# Changing a minibinder against a YgiT-type zinc finger protein

Target, a YgiT-type zinc finger protein or one domain of it: MNSIPFEKCPVCGGDLIEKQVEKVLRGGVNTAVLKVCAEVCLRCGERLYSQETVRKFEQIRSKLERKETAEFQEIGVSYQVA

Starting binder, 82 residues: SDFDFLIDEESLKELLEALKSGDEEKIAEVASKAIKELKKNIEKDYAIQYLAYVLLELAEKNGVKISSEEISKIMRAAYNNS

The two are predicted to dock like this:
């Protein structure tokens, strides 16, 4: 029973297509970037993720908050602007 | 699991009690409250979907019978109010 619950975009009723998207996740002061499959609305750009993908997002976000980033590949630096 | 729940224990209890009631209007009301709190903590683009999957998981773990179609109906109400 772990399907995406919408046949059409829940925001605008537009058609959905499945494609790979880039997602940026923030946890605490850390950020991670990953590519995932999502259903994307052709009309408004709303993204719908599977249950597995949402669980993955929260696992990654939690690791970012806990600074458990050893398994992640470093790709850049973020700065705080004073 | 490897991550903390984003929804606090009191809110999870309210969601479960609403699920057990079988009252779709009550479930939608408690869900809307939980979504508002979630949007303070996780990225807005998947907050409603996160709650939909939490509801499915709570129902499954507690033997509550609710279909993904019923969850989808409740979540569409949340999209319409956001």
């Amino acid at each position: 029973m772990n399907s995406i619950p919408f046949e059409k975009c829940p925001v605008c009723g537009g058609d959905l297509i499945e494609k790979q998207v880039e997602k940026v996740l923030r946890g605490g002061v850390n950020t991670a970037v990953l590519k995932v499959c999502a259903e994307v609305c052709l009309r408004c750009g709303e993204r719908l993720y599977s249950q597995e993908t949402v669980r993955k997002f929260e696992q990654i976000r939690s690791k970012l908050e806990r600074k458990e980033t050893a398994e992640f590949q470093e790709i850049g630096v973020s700065y705080q602007v004073a | 699991s490897d991550f903390d729940f984003l929804i606090d224990e009191e809110s999870l209890k309210e969601l479960l009690e609403a699920l057990k009631s079988g009252d779709e209007e009550k479930i939608a009301e408690v869900a809307s409250k939980a979504i508002k709190e979630l949007k303070k903590n996780i990225e807005k683009d998947y907050a409603i979907q996160y709650l939909a999957y939490v509801l499915l998981e709570l129902a499954e773990k507690n033997g509550v019978k609710i279909s993904s179609e019923e969850i989808s109906k409740i979540m569409r109400a949340a999209y319409n109010n956001s």

The target site spans an N-terminal loop (including P5 to C12), strands carrying K23 and L48, and a helix running through Q51, V54 and E58. All structures and outcomes here are computed predictions, not assay results. Each trial alters the current lead, initially the starting binder, and residues are the binder's unless marked as the target's.

## Trial 1: F3I/Y53M/Y79F

Q: Is the F3I/Y53M/Y79F variant predicted to hold the target as well as before?

A: No, less well. In helix 4, Y53 hydrogen-bonds to the backbone of target Y49 and Q51, which methionine's side chain cannot do. F79 also loses tyrosine's contact with target P10 and V11.

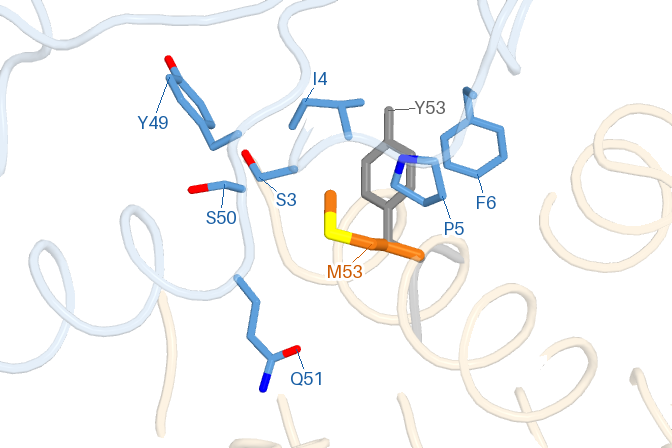
Y53M near target P5, Y49 and Q51, with the old side chain gray, the new one orange and target residues blue. Dashes in these pictures mark polar contacts in a single prediction; the text counts only contacts that most of the models share.

## Trial 2: S68K/S72T/Y79H

Q: Suppose S68K/S72T/Y79H is introduced. What happens to predicted binding?

A: It improves, and this becomes the current lead. In helix 5, serines that only graze the target give way to K68 and T72, which hydrogen-bond to the backbone of target I4 and E7, respectively. Their greater reach and bulk plausibly secure this loop. H79 still touches target V11.

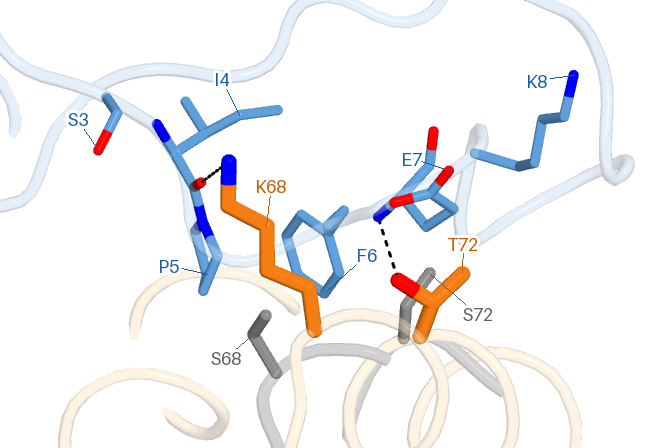
S72T and S68K beside target I4 to K8.

## Trial 3: D2N/Q49D/Y50F

Q: Does D2N/Q49D/Y50F improve, impair or maintain modelled binding?

A: It likely impairs it. N2 loses contact with target R55. In helix 4, the shorter D49 gives up target F6 and a hydrogen bond to target R47's backbone. F50's added packing apparently cannot compensate.

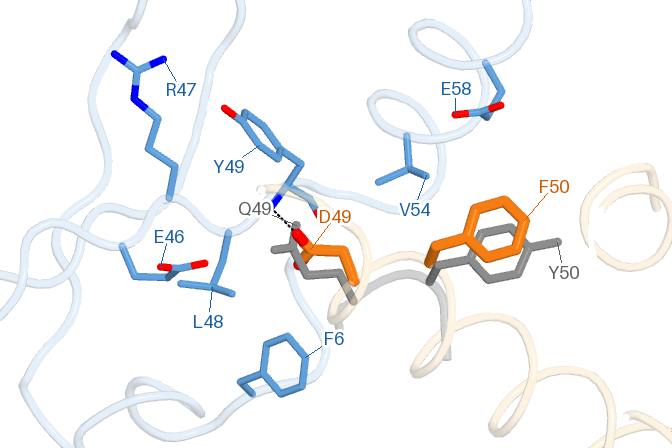
Q49D and Y50F near target R47, Y49 and V54.

## Trial 4: E43R/D45N/Y46W/E69D

Q: With E43R/D45N/Y46W/E69D, is the predicted grip as good?

A: No, it is weaker. The loop's E43 and D45 lose their salt bridges to target K23, and their replacements turn to target E46. W46 lacks tyrosine's hydrogen bond to target E58. Either loss could matter.

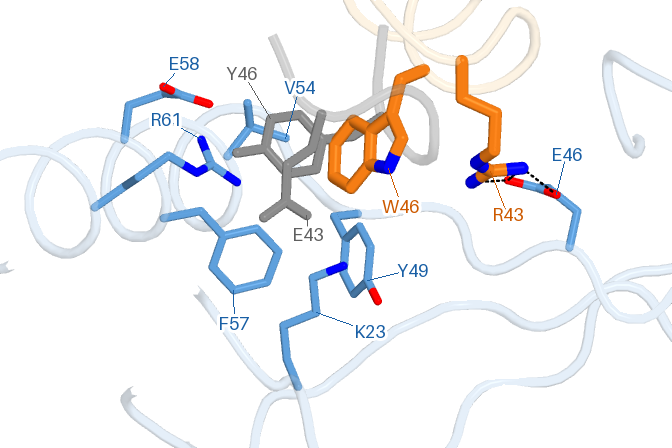
Y46W and E43R near target K23, E46 and E58.

## Trial 5: F3W/N41V/E43Q/D45H

Q: What would F3W/N41V/E43Q/D45H do to computed binding?

A: It would weaken greatly, leaving no reliable pose. Previously, F3 in helix 1 rests against target Q51, V54 and R55, while E43 and D45 pair with target K23. Crowding by tryptophan and loss of the acids are possible causes.

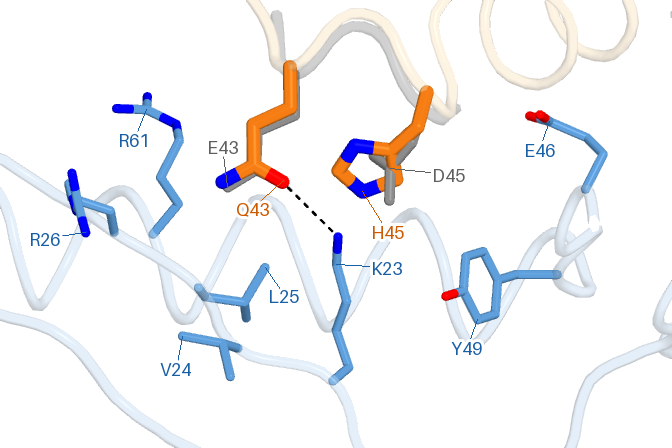
E43Q and D45H near target K23 and R61.

## Trial 6: Q49D/E69K/I71M

Q: Is Q49D/E69K/I71M expected to improve, impair or maintain binding?

A: It likely improves it, and becomes the current lead. K69 lies against target E7, replacing a like charge with an opposite one, and flexible M71 reaches target F6 as well as P5. Since Q49D also appears in a losing trial, these helix 5 changes are the likelier contributors.

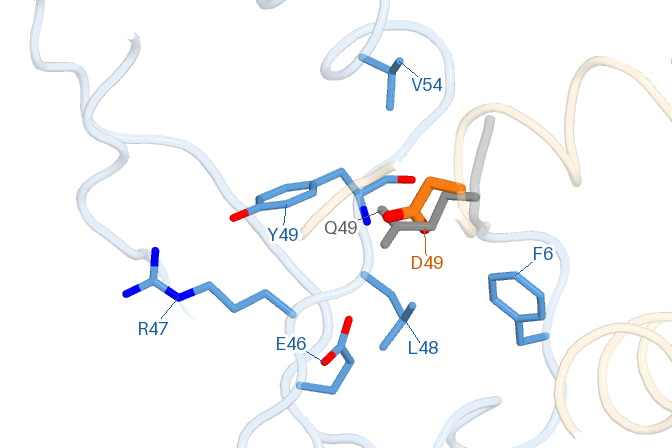
Q49D beside target R47, L48 and Y49.

## Trial 7: F3L/Y46A/Y53M/L56A

Q: Does F3L/Y46A/Y53M/L56A hold on as well in the prediction?

A: No, far less well, and its placement is uncertain. The rings of F3, Y46 and Y53, which cover the target helix and its surroundings, all disappear. Losing that surface and the tyrosine hydroxyls probably undermines docking.

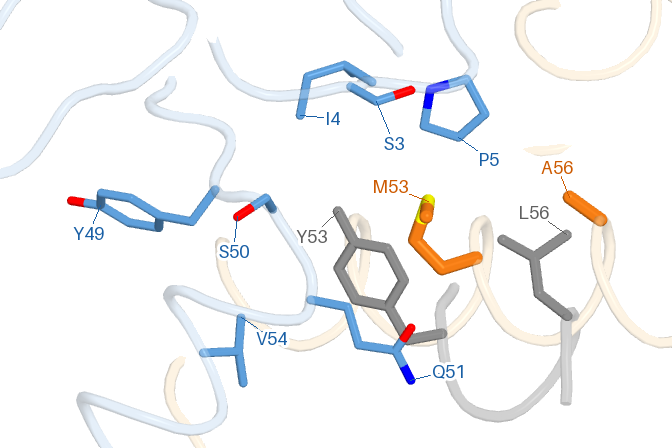
Y53M and L56A near target P5, Y49 and Q51.

## Trial 8: K39A/E70Q/R76H

Q: Suppose K39A/E70Q/R76H is made. How does predicted binding respond?

A: It changes little, so the current lead stays. Positions 39 and 70 make no lasting target contact. In helix 5, H76 trades arginine's backbone hydrogen bond at target C12 for bonds at target P10 and V11, apparently an even exchange.

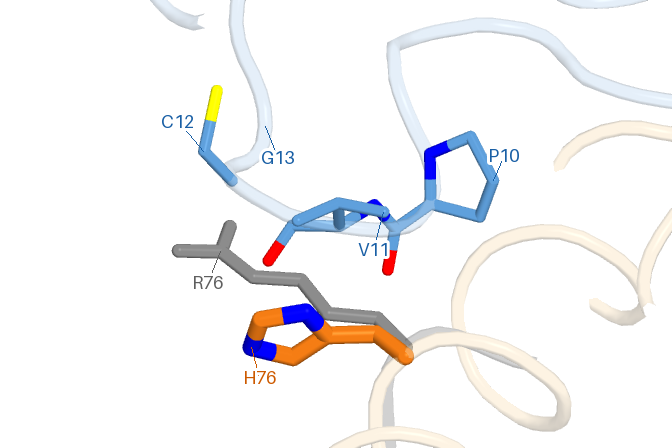
R76H beside target P10 to G13.

## Trial 9: D49M/Y53N/K69N

Q: Does D49M/Y53N/K69N improve, impair or maintain computed binding?

A: It likely impairs it severely. M49 gains packing but loses a hydrogen bond to target Y49's backbone. Small N53 only touches target Q51, without tyrosine's backbone bonds, and D45's salt bridge disappears. Extra nonpolar contact seems a poor substitute for these polar anchors.

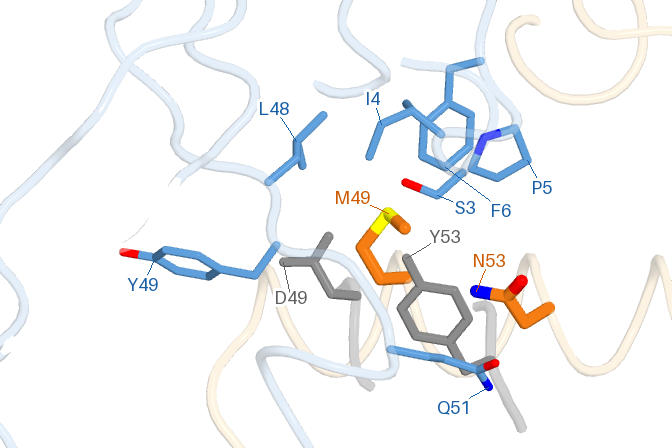
D49M and Y53N near target F6, Y49 and Q51.

## Trial 10: L12R/N41K/E43P/R76H

Q: Is L12R/N41K/E43P/R76H predicted to hold on as well?

A: Yes, and even better, making it the current lead. P43 gives up a salt bridge to target K23 but rests against target R61, perhaps stiffening the binder loop. K41 keeps a backbone bond to target R61, H76 bonds to the backbone of target P10 and V11, and R12 makes no steady contact. No single change can be credited.

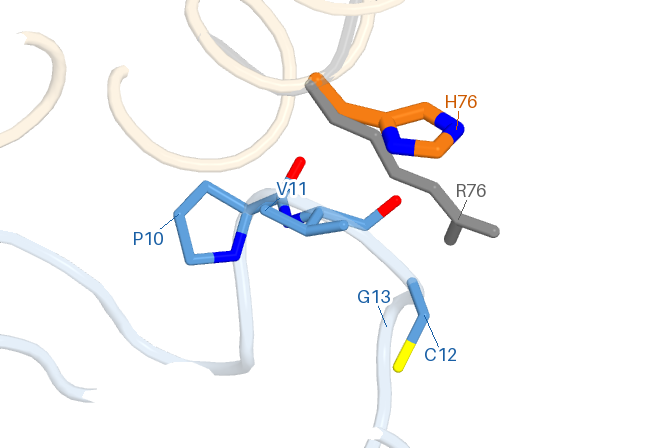
R76H alongside target P10, V11 and C12.

## Trial 11: D49Q/K61E/K68S/M71L

Q: What would D49Q/K61E/K68S/M71L do to modelled binding?

A: It would probably weaken. S68 finds other backbone partners but loses lysine's bonds to target N2 and I4 and its packing along target P5 to E7, a plausible cause. Q49 and L71 retain their predecessors' contacts.

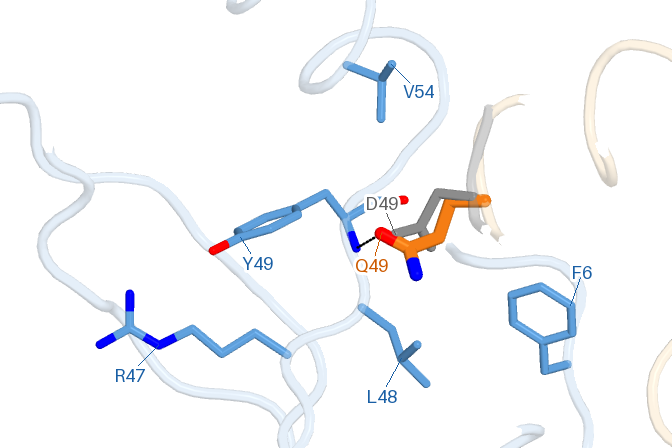
D49Q near target F6, L48 and Y49.

## Trial 12: D2N/Y50F/M75I

Q: Is D2N/Y50F/M75I predicted to improve, impair or maintain binding?

A: It likely maintains it and is not kept. Positions 2 and 50 only brush the target before and after. In helix 5, I75 preserves nonpolar contact with target F6 and adds target P10, without evident benefit.

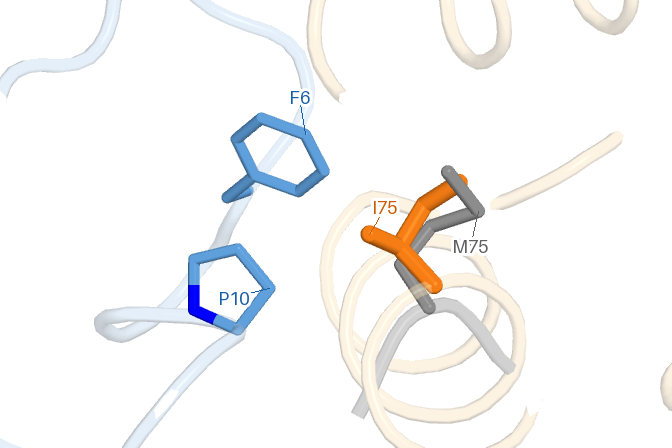
M75I beside target F6 and P10.

## Trial 13: F3S/Y46W/D49N/Y53E

Q: Does the predicted hold survive F3S/Y46W/D49N/Y53E?

A: No, it is much weaker. S3 leaves the target helix, W46 keeps only target F57, and E53 keeps only target Q51. The tyrosines' hydrogen bonds vanish, suggesting that neither a larger ring nor an acid can stand in.

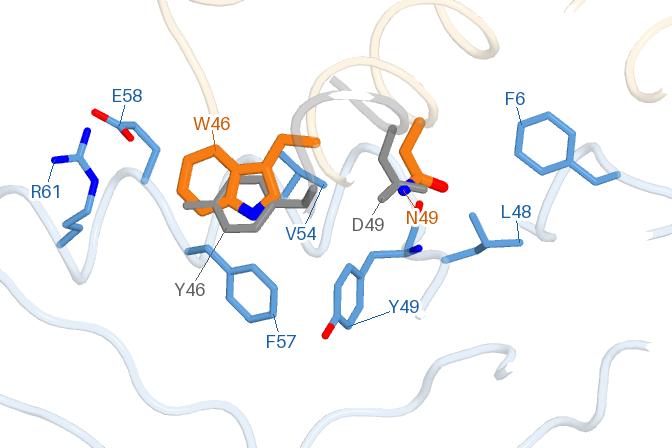
Y46W and D49N near target Y49, F57 and E58.

## Trial 14: D8S/E29D/K44R

Q: Suppose D8S/E29D/K44R is introduced. What happens to computed binding?

A: Probably little, and the current lead stays. These loop and helix 3 positions have no persistent target contact in either form.

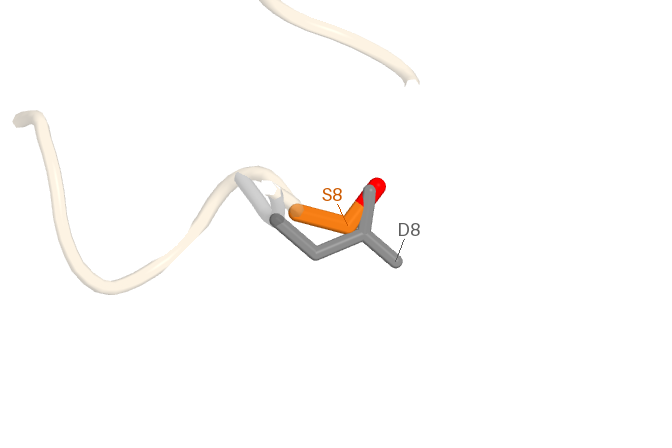
D8S, with no target residue close enough to draw.

## Trial 15: D2N/M75I/N80K

Q: Does D2N/M75I/N80K improve, impair or maintain predicted binding?

A: It likely maintains it and is set aside. I75 again touches target F6 and P10, while N2 and K80 sit clear. Position 75 seems to accept either nonpolar side chain.

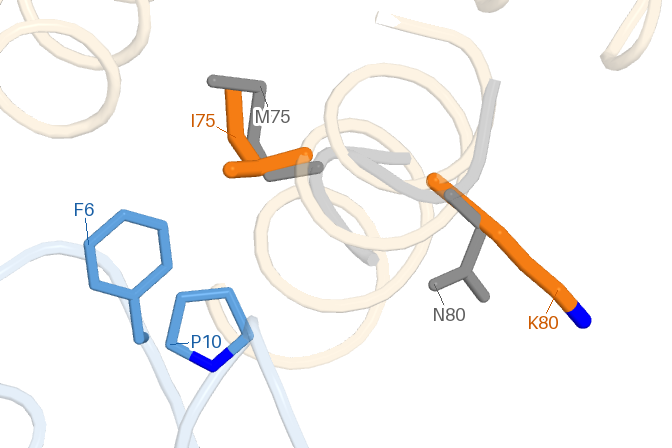
M75I and N80K near target F6 and P10.

## Trial 16: F3M/Y46H/Y53F/K68N

Q: Is F3M/Y46H/Y53F/K68N expected to hold on as well?

A: No, far less well. F53 preserves tyrosine's packing but lacks the hydroxyl that bonds to the target backbone. H46 still bonds to target E58 but loses target Y49 and V54. M3 touches only target R55, and N68 loses the bonds to target N2 and I4. The cost may be cumulative.

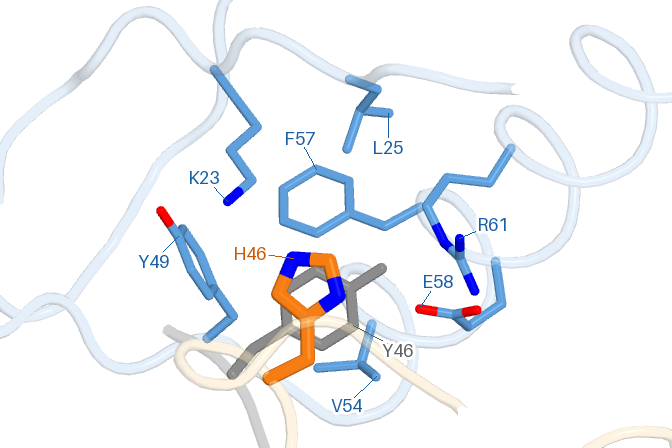
Y46H near target K23, F57 and E58.

## Trial 17: D2N/L6A/E17A

Q: What would D2N/L6A/E17A do to predicted binding?

A: Probably very little, so the current lead stands. In helix 1, D2 and L6 lose only glancing contacts with the target helix, and position 17 has none to lose.

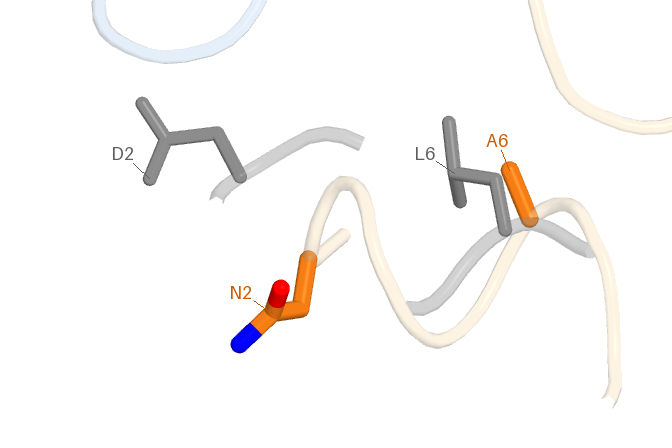
D2N and L6A, with no target residue near enough to show.

## Trial 18: I42R/A52P/Y53A/L56M

Q: Does I42R/A52P/Y53A/L56M improve, impair or maintain modelled binding?

A: It likely impairs it, despite a new salt bridge from R42 to target E58. A53 bonds to target Q51 through its own backbone but loses target P5, Y49 and S50. Proline at 52 may also strain helix 4.

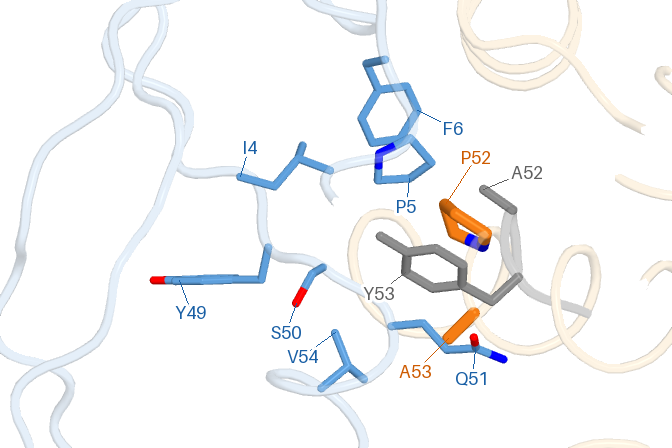
Y53A and A52P near target P5, F6 and Q51.

## Trial 19: Y46F/I48V/K68R

Q: With Y46F/I48V/K68R, is the computed grip as good as before?

A: No, it is far weaker. Lacking a hydroxyl, F46 loses the hydrogen bonds to target E58 and R61, along with contact with target K23 and V54. V48 keeps isoleucine's contacts and R68 most of lysine's, so the hydroxyl is the main suspect, though it is not tested alone.

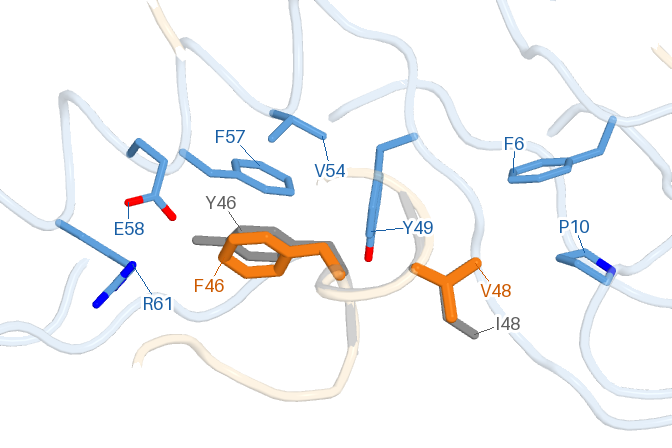
Y46F and I48V near target F6, P10, E58 and R61.

## What the target wants

The best design comes from trial 10 and carries the changes of trials 2, 6 and 10. It is predicted to bind far better than the start, in a confidently modelled pose.

Final binder: SDFDFLIDEESRKELLEALKSGDEEKIAEVASKAIKELKKKIPKDYAIDYLAYVLLELAEKNGVKISKKEMTKIMHAAHNNS

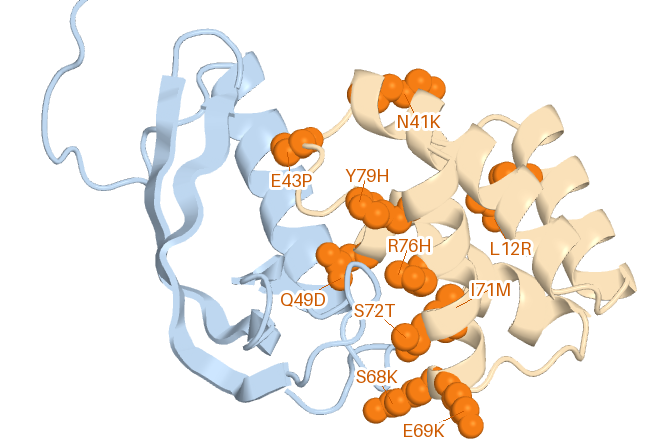
The final complex, with the target pale blue, the binder pale orange and side chains that differ from the start as orange spheres.

The predictions favor tyrosine at 46 and 53, where a ring supplies packing and a hydroxyl supplies hydrogen bonds: Y46 to target E58 and R61, and Y53 to the backbone of target Y49 and Q51. They also favor F3 against the target helix, an acid at 45 facing target K23, and a polar residue at 49 bonding to target Y49's backbone.

Along the target's N-terminal loop, they favor long, positive K68 and K69, backbone-bonding T72, and nonpolar side chains at 48, 71 and 75 around target F6. Positions 2, 8, 17, 29, 44 and 80 appear tolerant.

Avoid replacing F3, D45, Y46, Y53 or K68, even with similar residues. Every variant that does so is predicted to bind less well, although the changes always come in groups, so their individual costs remain inferred.